# Refining a minibinder against a UspA domain protein

The target is a UspA domain protein from Syntrophomonadaceae.

Target sequence: MFKKILVAIDGSEQSVKAARAAIDIASKNGGEIHLLHVVRPPAFDYSGVDFTGSMLPPEIPDYLIDEWSKVGQLILDKARKEVESEDVQTTIEVGMGDPAQVICDTAEKGNYELIVMGRRGVGGLGGLLLGSVSNRVLQLASCPVLIVH

Starting minibinder: DEFEFYANQPDIKALDADDDADARFRLRIERDDDGTYYISRLEFEGSDGVSDETLKDYVAKVLGIDEDDIRVVN

Modelled complex:
Amino acid sequence: MFKKILVAIDGSEQSVKAARAAIDIASKNGGEIHLLHVVRPPAFDYSGVDFTGSMLPPEIPDYLIDEWSKVGQLILDKARKEVESEDVQTTIEVGMGDPAQVICDTAEKGNYELIVMGRRGVGGLGGLLLGSVSNRVLQLASCPVLIVH
Amino acid sequence: DEFEFYANQPDIKALDADDDADARFRLRIERDDDGTYYISRLEFEGSDGVSDETLKDYVAKVLGIDEDDIRVVN
Repeated sequence: MFKKILVAIDGSEQSVKAARAAIDIASKNGGEIHLLHVVRPPAFDYSGVDFTGSMLPPEIPDYLIDEWSKVGQLILDKARKEVESEDVQTTIEVGMGDPAQVICDTAEKGNYELIVMGRRGVGGLGGLLLGSVSNRVLQLASCPVLIVH
Repeated sequence: DEFEFYANQPDIKALDADDDADARFRLRIERDDDGTYYISRLEFEGSDGVSDETLKDYVAKVLGIDEDDIRVVN
């Protein structure tokens, strides 16, 4: 049923475990997976509003964008090597912006049928709670979401 | 392995006789070492009207597995 699966990767062991679960599903359905890592610019840039409450556009030098993309690529290359399967086509992509929004937008634009992600990412709370990104993806997604423990 | 699966009502309507239900449900899916899948209902927002058999059929289609390998638990 699910042939096009999007996996959110943040470099944590939980995100790699999520990718392995996605590969298992894709192999059973003759499907493929797409590993997405989203680079989050500094929090100030997400609001478009500075500390005084004024609306400001983000101003990020091109060399920082390039460096962040290189780090994202390394994270994805490592994850792909750890979950690589002969039977499942695996592609990678680095996105930039608000992680939950980029994940959901990517899923819609690429017609992905399932989003797979870990319960929490690298910066999430320990234990039983969903991370902020996974919780927002559950709120925004228009396709099913599989949370892997 | 343990999963939590979230789906909105549109994903269920093809499997449920009550098409007017505004269902949003959360499932925990555990796979045993022998390949058996166990499904638990974790959250009930309209999903109480979905039978065990309907859930098994849906999960089988989602995961690409045989319904006979699935057990619903309470």

All structures and binding effects described here were predicted by computer, not measured in a laboratory.

## Step 1: Tyr6Glu + Lys61Ile

The predicted binding outlook for Tyr6Glu + Lys61Ile was negative. Tyr6, in the binder's first strand, had packed against target Leu138 and Ile147 and hydrogen-bonded to Val145, backbone to backbone. Lys61, in the second helix, had only grazed target Met1. The variant could not be placed reliably on the target. Glutamate plausibly suited Tyr6's nonpolar surroundings poorly, although either mutation could have been responsible.

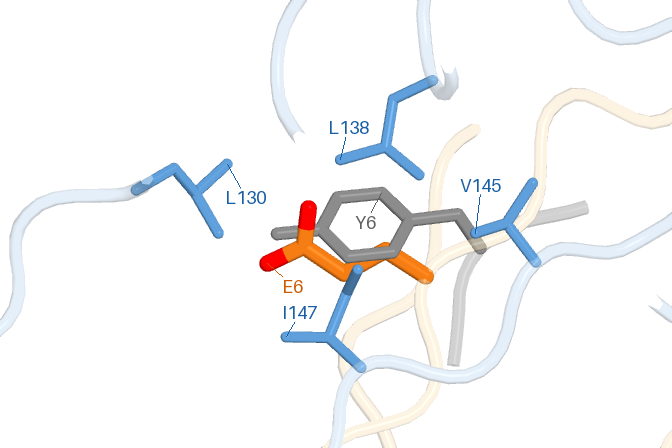
Tyr6Glu near target Leu138, Val145 and Ile147, with the old side chain gray, the new one orange and target residues blue. Each close-up shows one of several predicted models, with close polar atoms joined by dashes; the text follows the consensus of the predictions, so the two can differ.

## Step 2: Tyr58His

When introduced into this binder, Tyr58His was predicted to impair binding. Tyr58, in the second helix, had barely reached target Pro144, yet histidine left no dependable binding pose. So faint a contact did not explain the result.

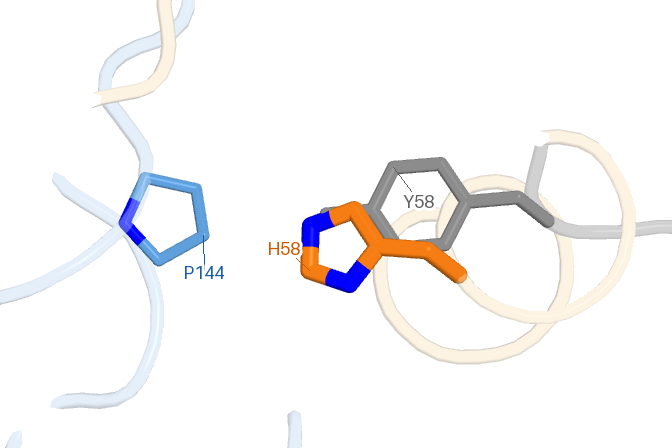
Tyr58His beside target Pro144.

## Step 3: Glu4Gln + Arg24Glu

With Glu4Gln + Arg24Glu, affinity was expected to decrease. Glu4, in the first strand, had paired its backbone with target Ile147 and rested against His149, while binder Arg24, in the second strand, had brushed target Leu138. Both mutations altered charge, but with no trustworthy pose their effects could not be separated.

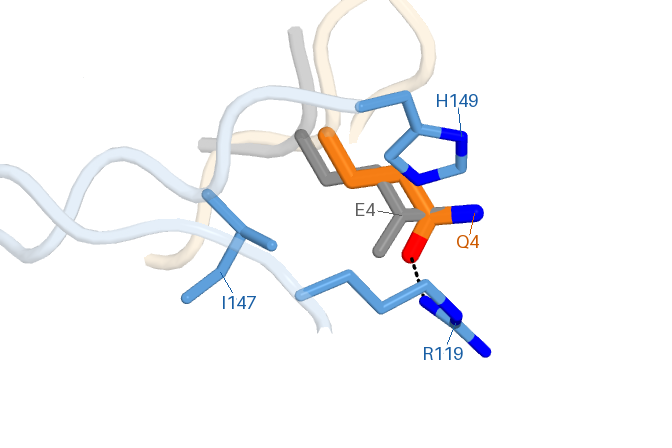
Glu4Gln near target Arg119, Ile147 and His149.

## Step 4: Glu4Arg

Against the target, Glu4Arg made for a worse predicted binder, with no convincing pose. Arginine can form the same backbone hydrogen bonds as glutamate, which pointed to the side chain. Target Arg119 lay nearby, so a negative charge may have suited this spot better than a positive one.

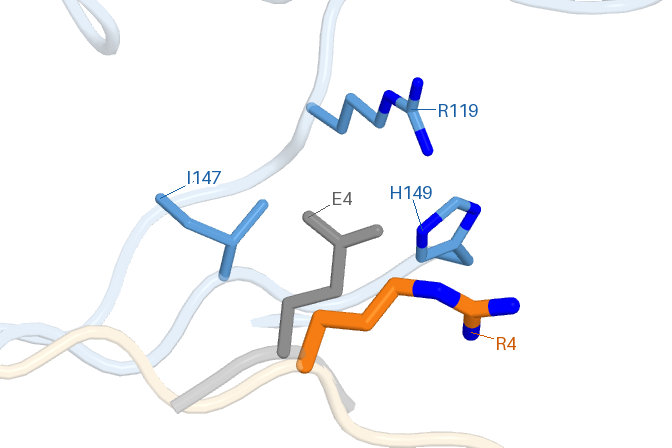
Glu4Arg near target Arg119, Ile147 and His149.

## Step 5: Arg31Val + Leu63Gln

The computed outlook for Arg31Val + Leu63Gln was unfavorable. Arg31, in the second strand, had made no lasting target contact, whereas Leu63, in the second helix, had leaned on target Ile25. No reliable complex emerged. Polar glutamine may have been a poor partner for isoleucine, though it was not tested alone.

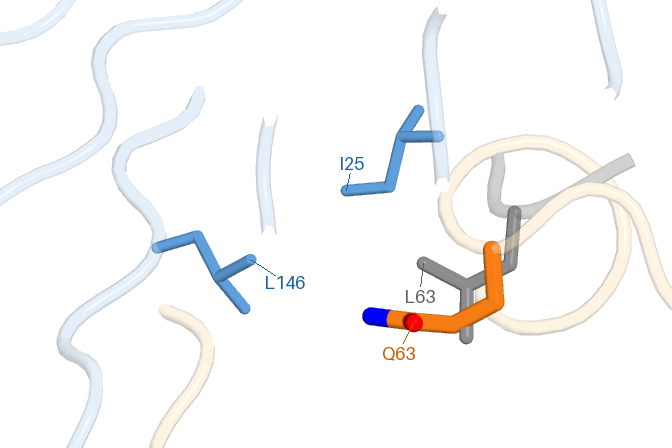
Leu63Gln near target Ile25 and Leu146.

## Step 6: Glu4Pro + Asp11Leu + Tyr58Ala

Introducing Glu4Pro + Asp11Leu + Tyr58Ala weakened predicted binding and left the pose uncertain. Asp11, in the first helix, had packed against target Pro144, which Tyr58 had skimmed. Proline lacks an amide hydrogen and fits strands poorly, so it could have disrupted Glu4's backbone pairing with target Ile147, but the other mutations may also have contributed.

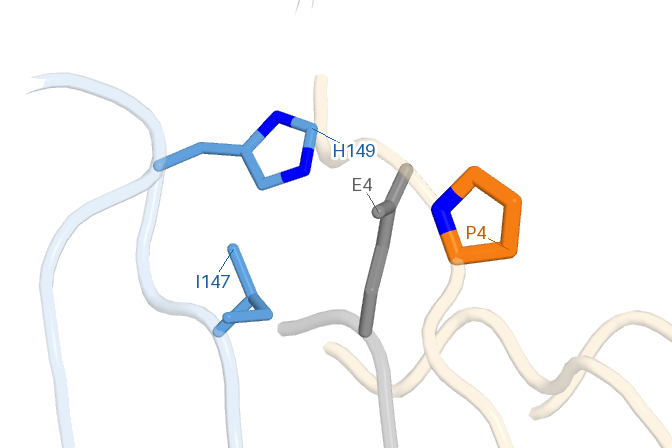
Glu4Pro near target Ile147 and His149, with the variant overlaid on the earlier design's pose.

## Step 7: Asp1Glu + Glu4Lys + Tyr58Val

With Asp1Glu + Glu4Lys + Tyr58Val, modelled affinity fell, and no firm pose was found. Asp1 and Tyr58 had made only glancing contacts, with target Lys17 and Pro144 respectively. Lysine repeated the charge reversal of Glu4Arg, making it a plausible cause but not an isolated one.

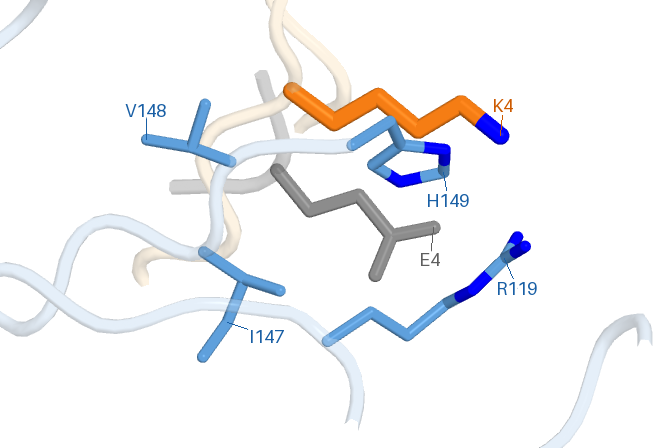
Glu4Lys near target Arg119, Ile147 and His149, with the variant overlaid on the earlier design's pose.

## Step 8: Leu63Phe

Leu63Phe made for a better predicted binder. Leucine had packed against target Ile25, and phenylalanine kept that contact while also reaching Leu146. The larger ring apparently bridged a nonpolar patch between a target helix and strand. The backbone of binder Val62 also gained a hydrogen bond to target Asn29. This variant became the best design so far.

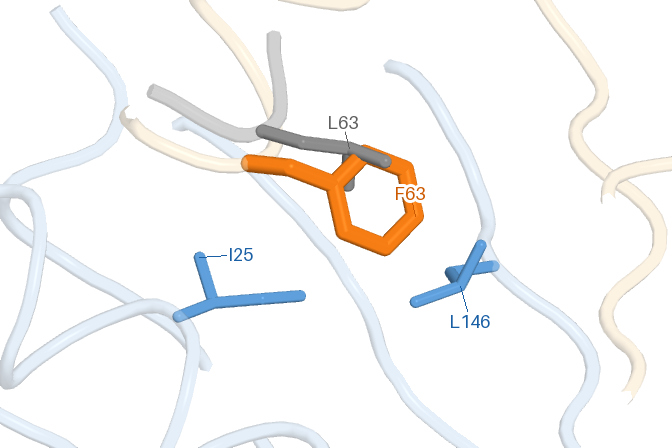
Leu63Phe with target Ile25 and Leu146.

## Step 9: Glu2Arg + Gln9Ala + Lys61Glu

The predicted outlook for Glu2Arg + Gln9Ala + Lys61Glu was neutral. Arg2, in the first strand, preserved Glu2's backbone pairing and packing with target His149, and binder loop position 9 still had no persistent contact. Glu61 packed on target Met1 as lysine had, but traded a hydrogen bond to Asn29 for one to Met1's backbone. A salt bridge between binder Arg31 and target Asp24 disappeared. Gains and losses may have cancelled, and the mutations were not kept.

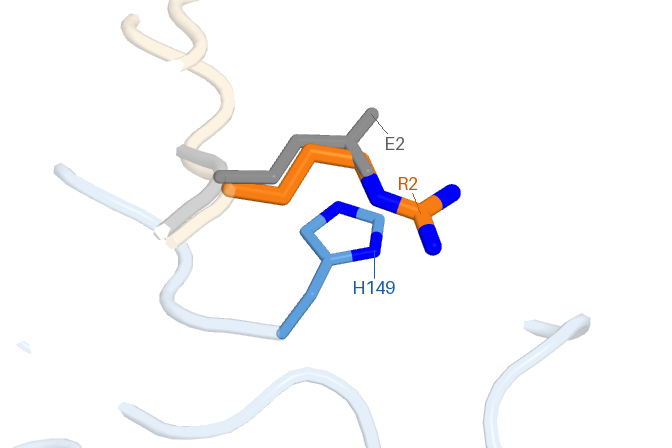
Glu2Arg beside target His149.

## Step 10: Val62Met

When introduced into the best design so far, Val62Met had little predicted effect on binding. Methionine retained valine's contacts with target Phe2 and Asn29 and added Ile25. Binder Tyr58 reached target Met1, and binder Arg31 no longer sat close to the similarly charged target Lys28. However, Phe63 lost target Leu146, so the longer side chain seemed to redistribute packing without improving it. Valine stayed.

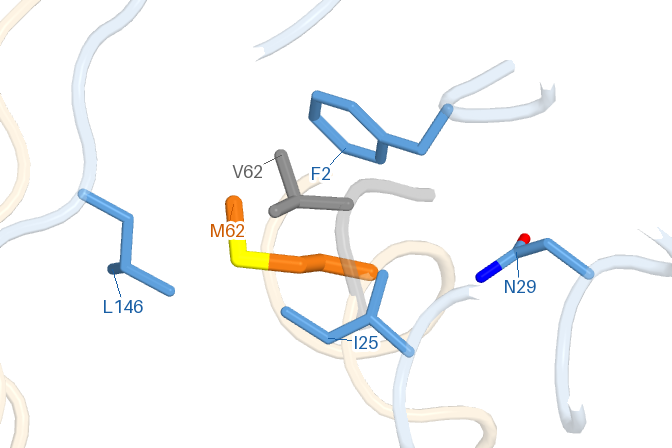
Val62Met among target Phe2, Ile25, Asn29 and Leu146.

## Step 11: Phe5His + Tyr6Asp + Tyr37Val

With Phe5His + Tyr6Asp + Tyr37Val, expected affinity dropped sharply, and no credible pose remained. Phe5 had covered target Pro144 and Leu146, and Tyr6 had covered Leu138 and Ile147. Tyr37, in the third strand, had only grazed target Asp24 and Lys28. Putting polar residues on both nonpolar patches probably cost much of the packing, though no single mutation could be blamed.

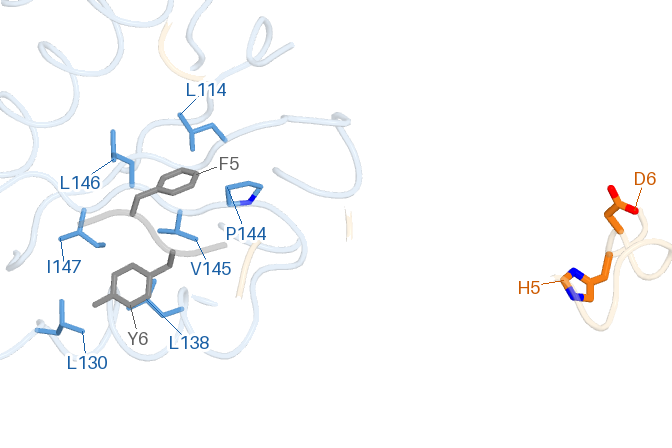
Phe5His + Tyr6Asp near target Leu138, Pro144, Leu146 and Ile147, with the variant overlaid on the earlier design's pose.

## Step 12: Glu4Gln

Glu4Gln, now on its own, made for a worse predicted binder. Glutamine kept the backbone pairing with target Ile147 and the packing on His149, and even added a hydrogen bond to His149, while binder Glu2 stopped packing there. The extra bond evidently did not compensate. As with the other replacements at this position, losing negative charge near target Arg119 was a possible explanation.

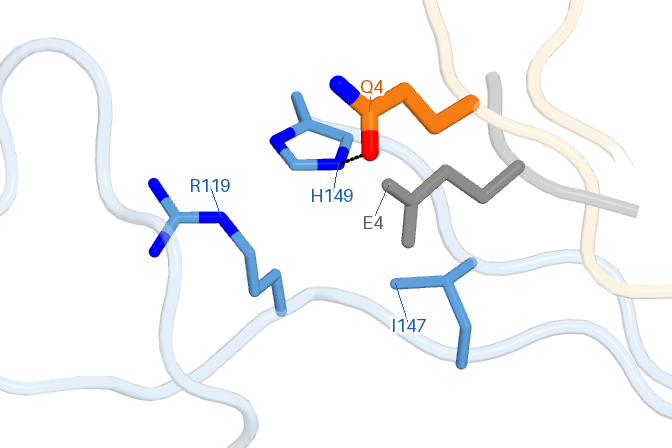
Glu4Gln with target Arg119, Ile147 and His149.

## Step 13: Glu2Arg

The computed outlook for Glu2Arg alone was neutral, and it was not adopted here. Both residues paired with the backbone of target His149 and packed against it. Tolerance of a charge reversal suggested that position 2 contributed mainly through its backbone.

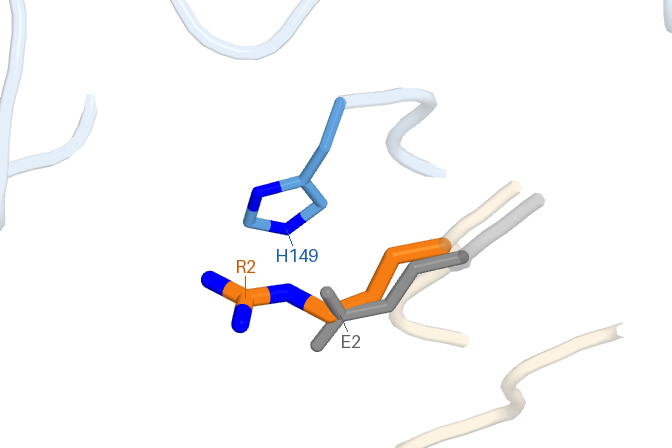
Glu2Arg next to target His149.

## Step 14: Phe25Leu + Lys61Glu

Introducing Phe25Leu + Lys61Glu greatly improved predicted binding. Binder position 25, in the second strand, had no stable target contact before or after. Lys61 had packed on target Met1 and bonded to Asn29 through its backbone, whereas Glu61 bonded to Met1's backbone and packed on target Phe2.

These shifts did not readily explain so large a gain, especially as Lys61Glu had been part of a neutral combination in step 9. Leu25 may have adjusted the binder's own packing, but it was not tested alone. Both mutations were carried forward.

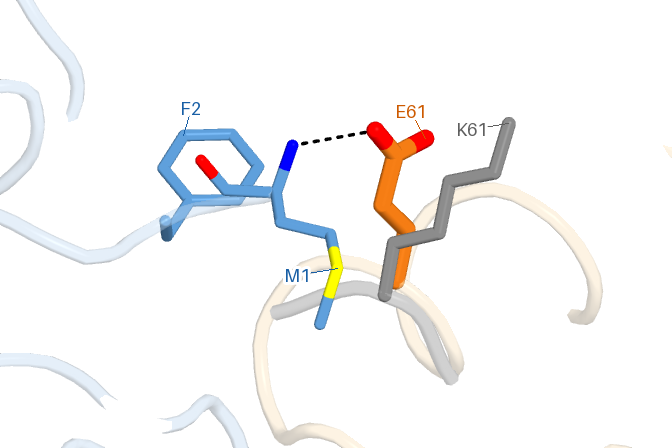
Lys61Glu with target Met1 and Phe2.

## Step 15: Tyr6Val + Tyr58His + Ile65Val

With Tyr6Val + Tyr58His + Ile65Val, affinity was expected to fall steeply, and the pose became unreliable. Each mutation shrank a contacting side chain: Tyr6 had lain against target Leu138 and Ile147, Tyr58 by now against target Phe2, and loop residue Ile65 against target Lys28. Valine may have been too short to replace Tyr6, but Tyr58His had already been unfavorable by itself.

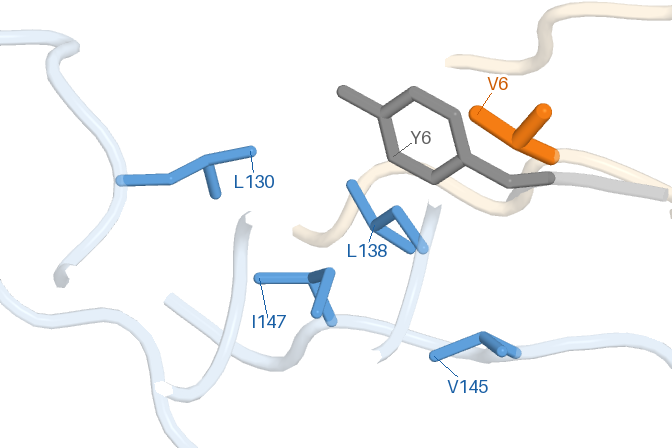
Tyr6Val near target Leu138, Val145 and Ile147, with the variant overlaid on the earlier design's pose.

## Step 16: Arg28His + Val62Thr

Arg28His + Val62Thr made for a much worse predicted binder. Neither residue at binder position 28, in the second strand, held a target contact. Thr62 still packed on target Phe2 but lost valine's backbone hydrogen bond to Asn29. Binder Glu61 also lost its bond to target Met1, although Phe5 gained contact with target Phe2. Threonine's hydroxyl may have fitted poorly where nonpolar valine and methionine had been tolerated, but an indirect effect of His28 remained possible.

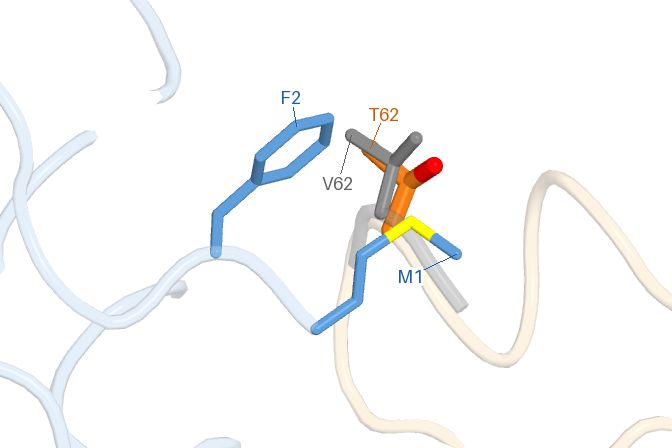
Val62Thr with target Met1 and Phe2.

## Step 17: Glu2Arg + Asn8Lys + Ile65Phe

The predicted outlook for Glu2Arg + Asn8Lys + Ile65Phe was positive. Arg2 kept the contacts with target His149, position 8 shifted from brushing target Leu138 to brushing Ala141, and Phe65 packed on target Lys28 as isoleucine had.

The larger changes lay elsewhere. Binder Phe3 reached target Ala21, Phe5 reached target Phe2, and Val62 paired backbones with that same phenylalanine, while Glu61 lost its bond to Met1. The binder seemed to settle more snugly. Glu2Arg had been neutral alone, which hinted at the other mutations without distinguishing them. The variant became the best design so far.

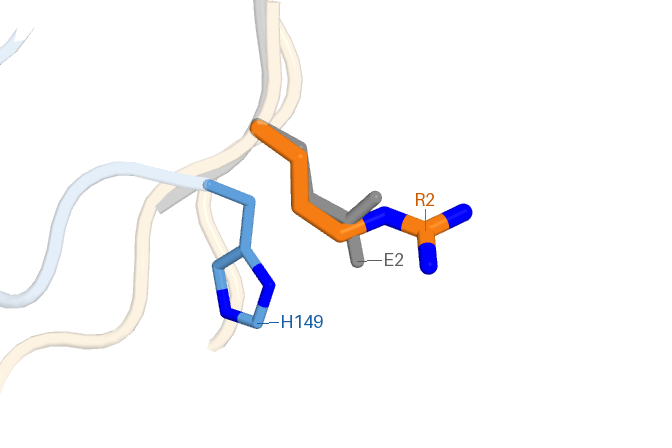
Glu2Arg alongside target His149.

## Step 18: Ala7Pro + Lys13Asn + Ser51Thr

Introducing Ala7Pro + Lys13Asn + Ser51Thr severely impaired predicted binding and left no dependable pose. Ala7 had packed on target Pro144, whereas Lys13, in the first helix, and Ser51, in a loop, had made no sustained contact. Proline may have distorted the first strand right beside Tyr6, though its effect was not isolated.

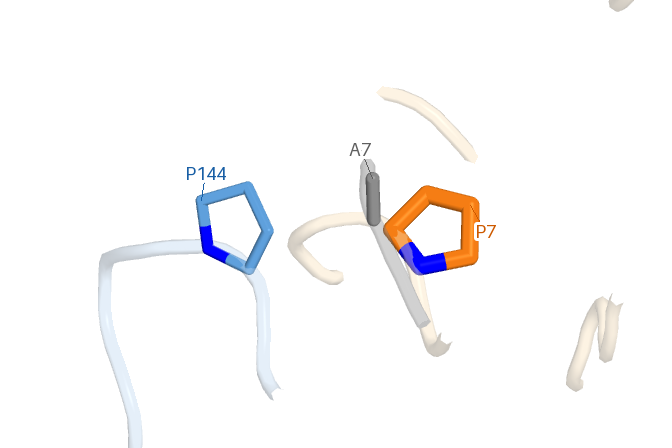
Ala7Pro beside target Pro144.

## Step 19: Phe5Leu

With Phe5Leu, computed affinity decreased greatly. Phenylalanine had spanned target Phe2, Pro144 and Leu146, while leucine reached only Leu146, and binder Ala7 lost Pro144 too. New hydrogen bonds from binder Lys8 to the backbones of target Gln139 and Ala141 did not make up for this. Nonpolar character alone seemed insufficient at a site that suited a broad ring.

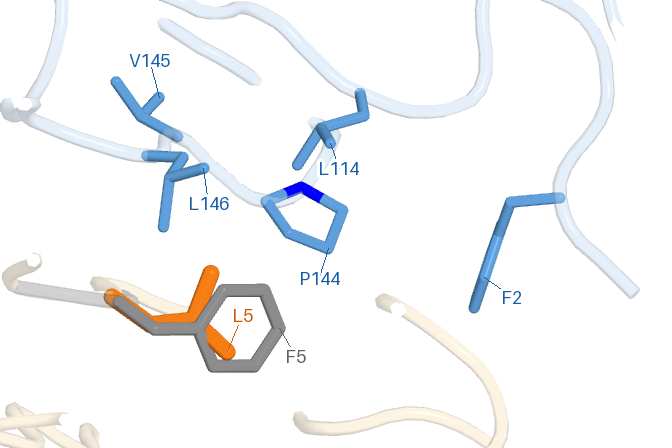
Phe5Leu among target Phe2, Leu114, Pro144 and Leu146.

## The best design and what this target wants

The best design overall came from step 17 and carried Glu2Arg + Asn8Lys + Phe25Leu + Lys61Glu + Leu63Phe + Ile65Phe. It was predicted to bind far better than the starting minibinder, with a confidently modelled interface.

Final sequence: DRFEFYAKQPDIKALDADDDADARLRLRIERDDDGTYYISRLEFEGSDGVSDETLKDYVAEVFGFDEDDIRVVN

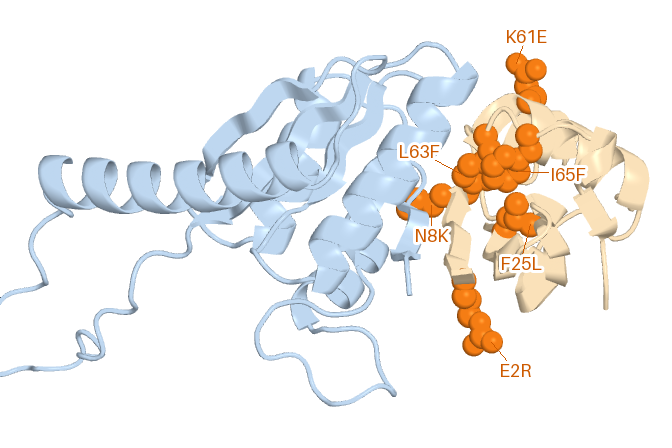
The whole final complex, with the target pale blue, the binder pale orange and side chains that differ from the start shown as orange spheres.

The predictions favored a binder whose first strand paired with the target's exposed strand, with positions 2, 4 and 6 bonding to the backbones of target His149, Ile147 and Val145. Position 2 accepted either charge, while position 4 did best as glutamate. Aromatic side chains supplied the main packing: binder Phe3 against target Ala21, Leu146 and Val148, Phe5 against target Phe2, Pro144 and Leu146, and Tyr6 against target Leu138 and Ile147. Phe3 was never varied, so its role was inferred from contacts alone.

A second patch centered on the end of the binder's second helix. The models favored phenylalanine at position 63, against target Phe2, Ile25 and Leu146, and a nonpolar residue at 62. The backbones of Val62 and Gly64 bonded to target Asn29, while Phe65 on target Lys28 and a salt bridge from Arg31 to target Asp24 lined the edge. Leu25 and Glu61 were favored as a pair, for unclear reasons.

The predictions argued most directly against shrinking Phe5, removing Glu4's negative charge or replacing Tyr58 with histidine. Evidence from combined mutations also discouraged proline in the first strand, small or charged replacements for Tyr6, and polar residues at positions 5, 62 and 63.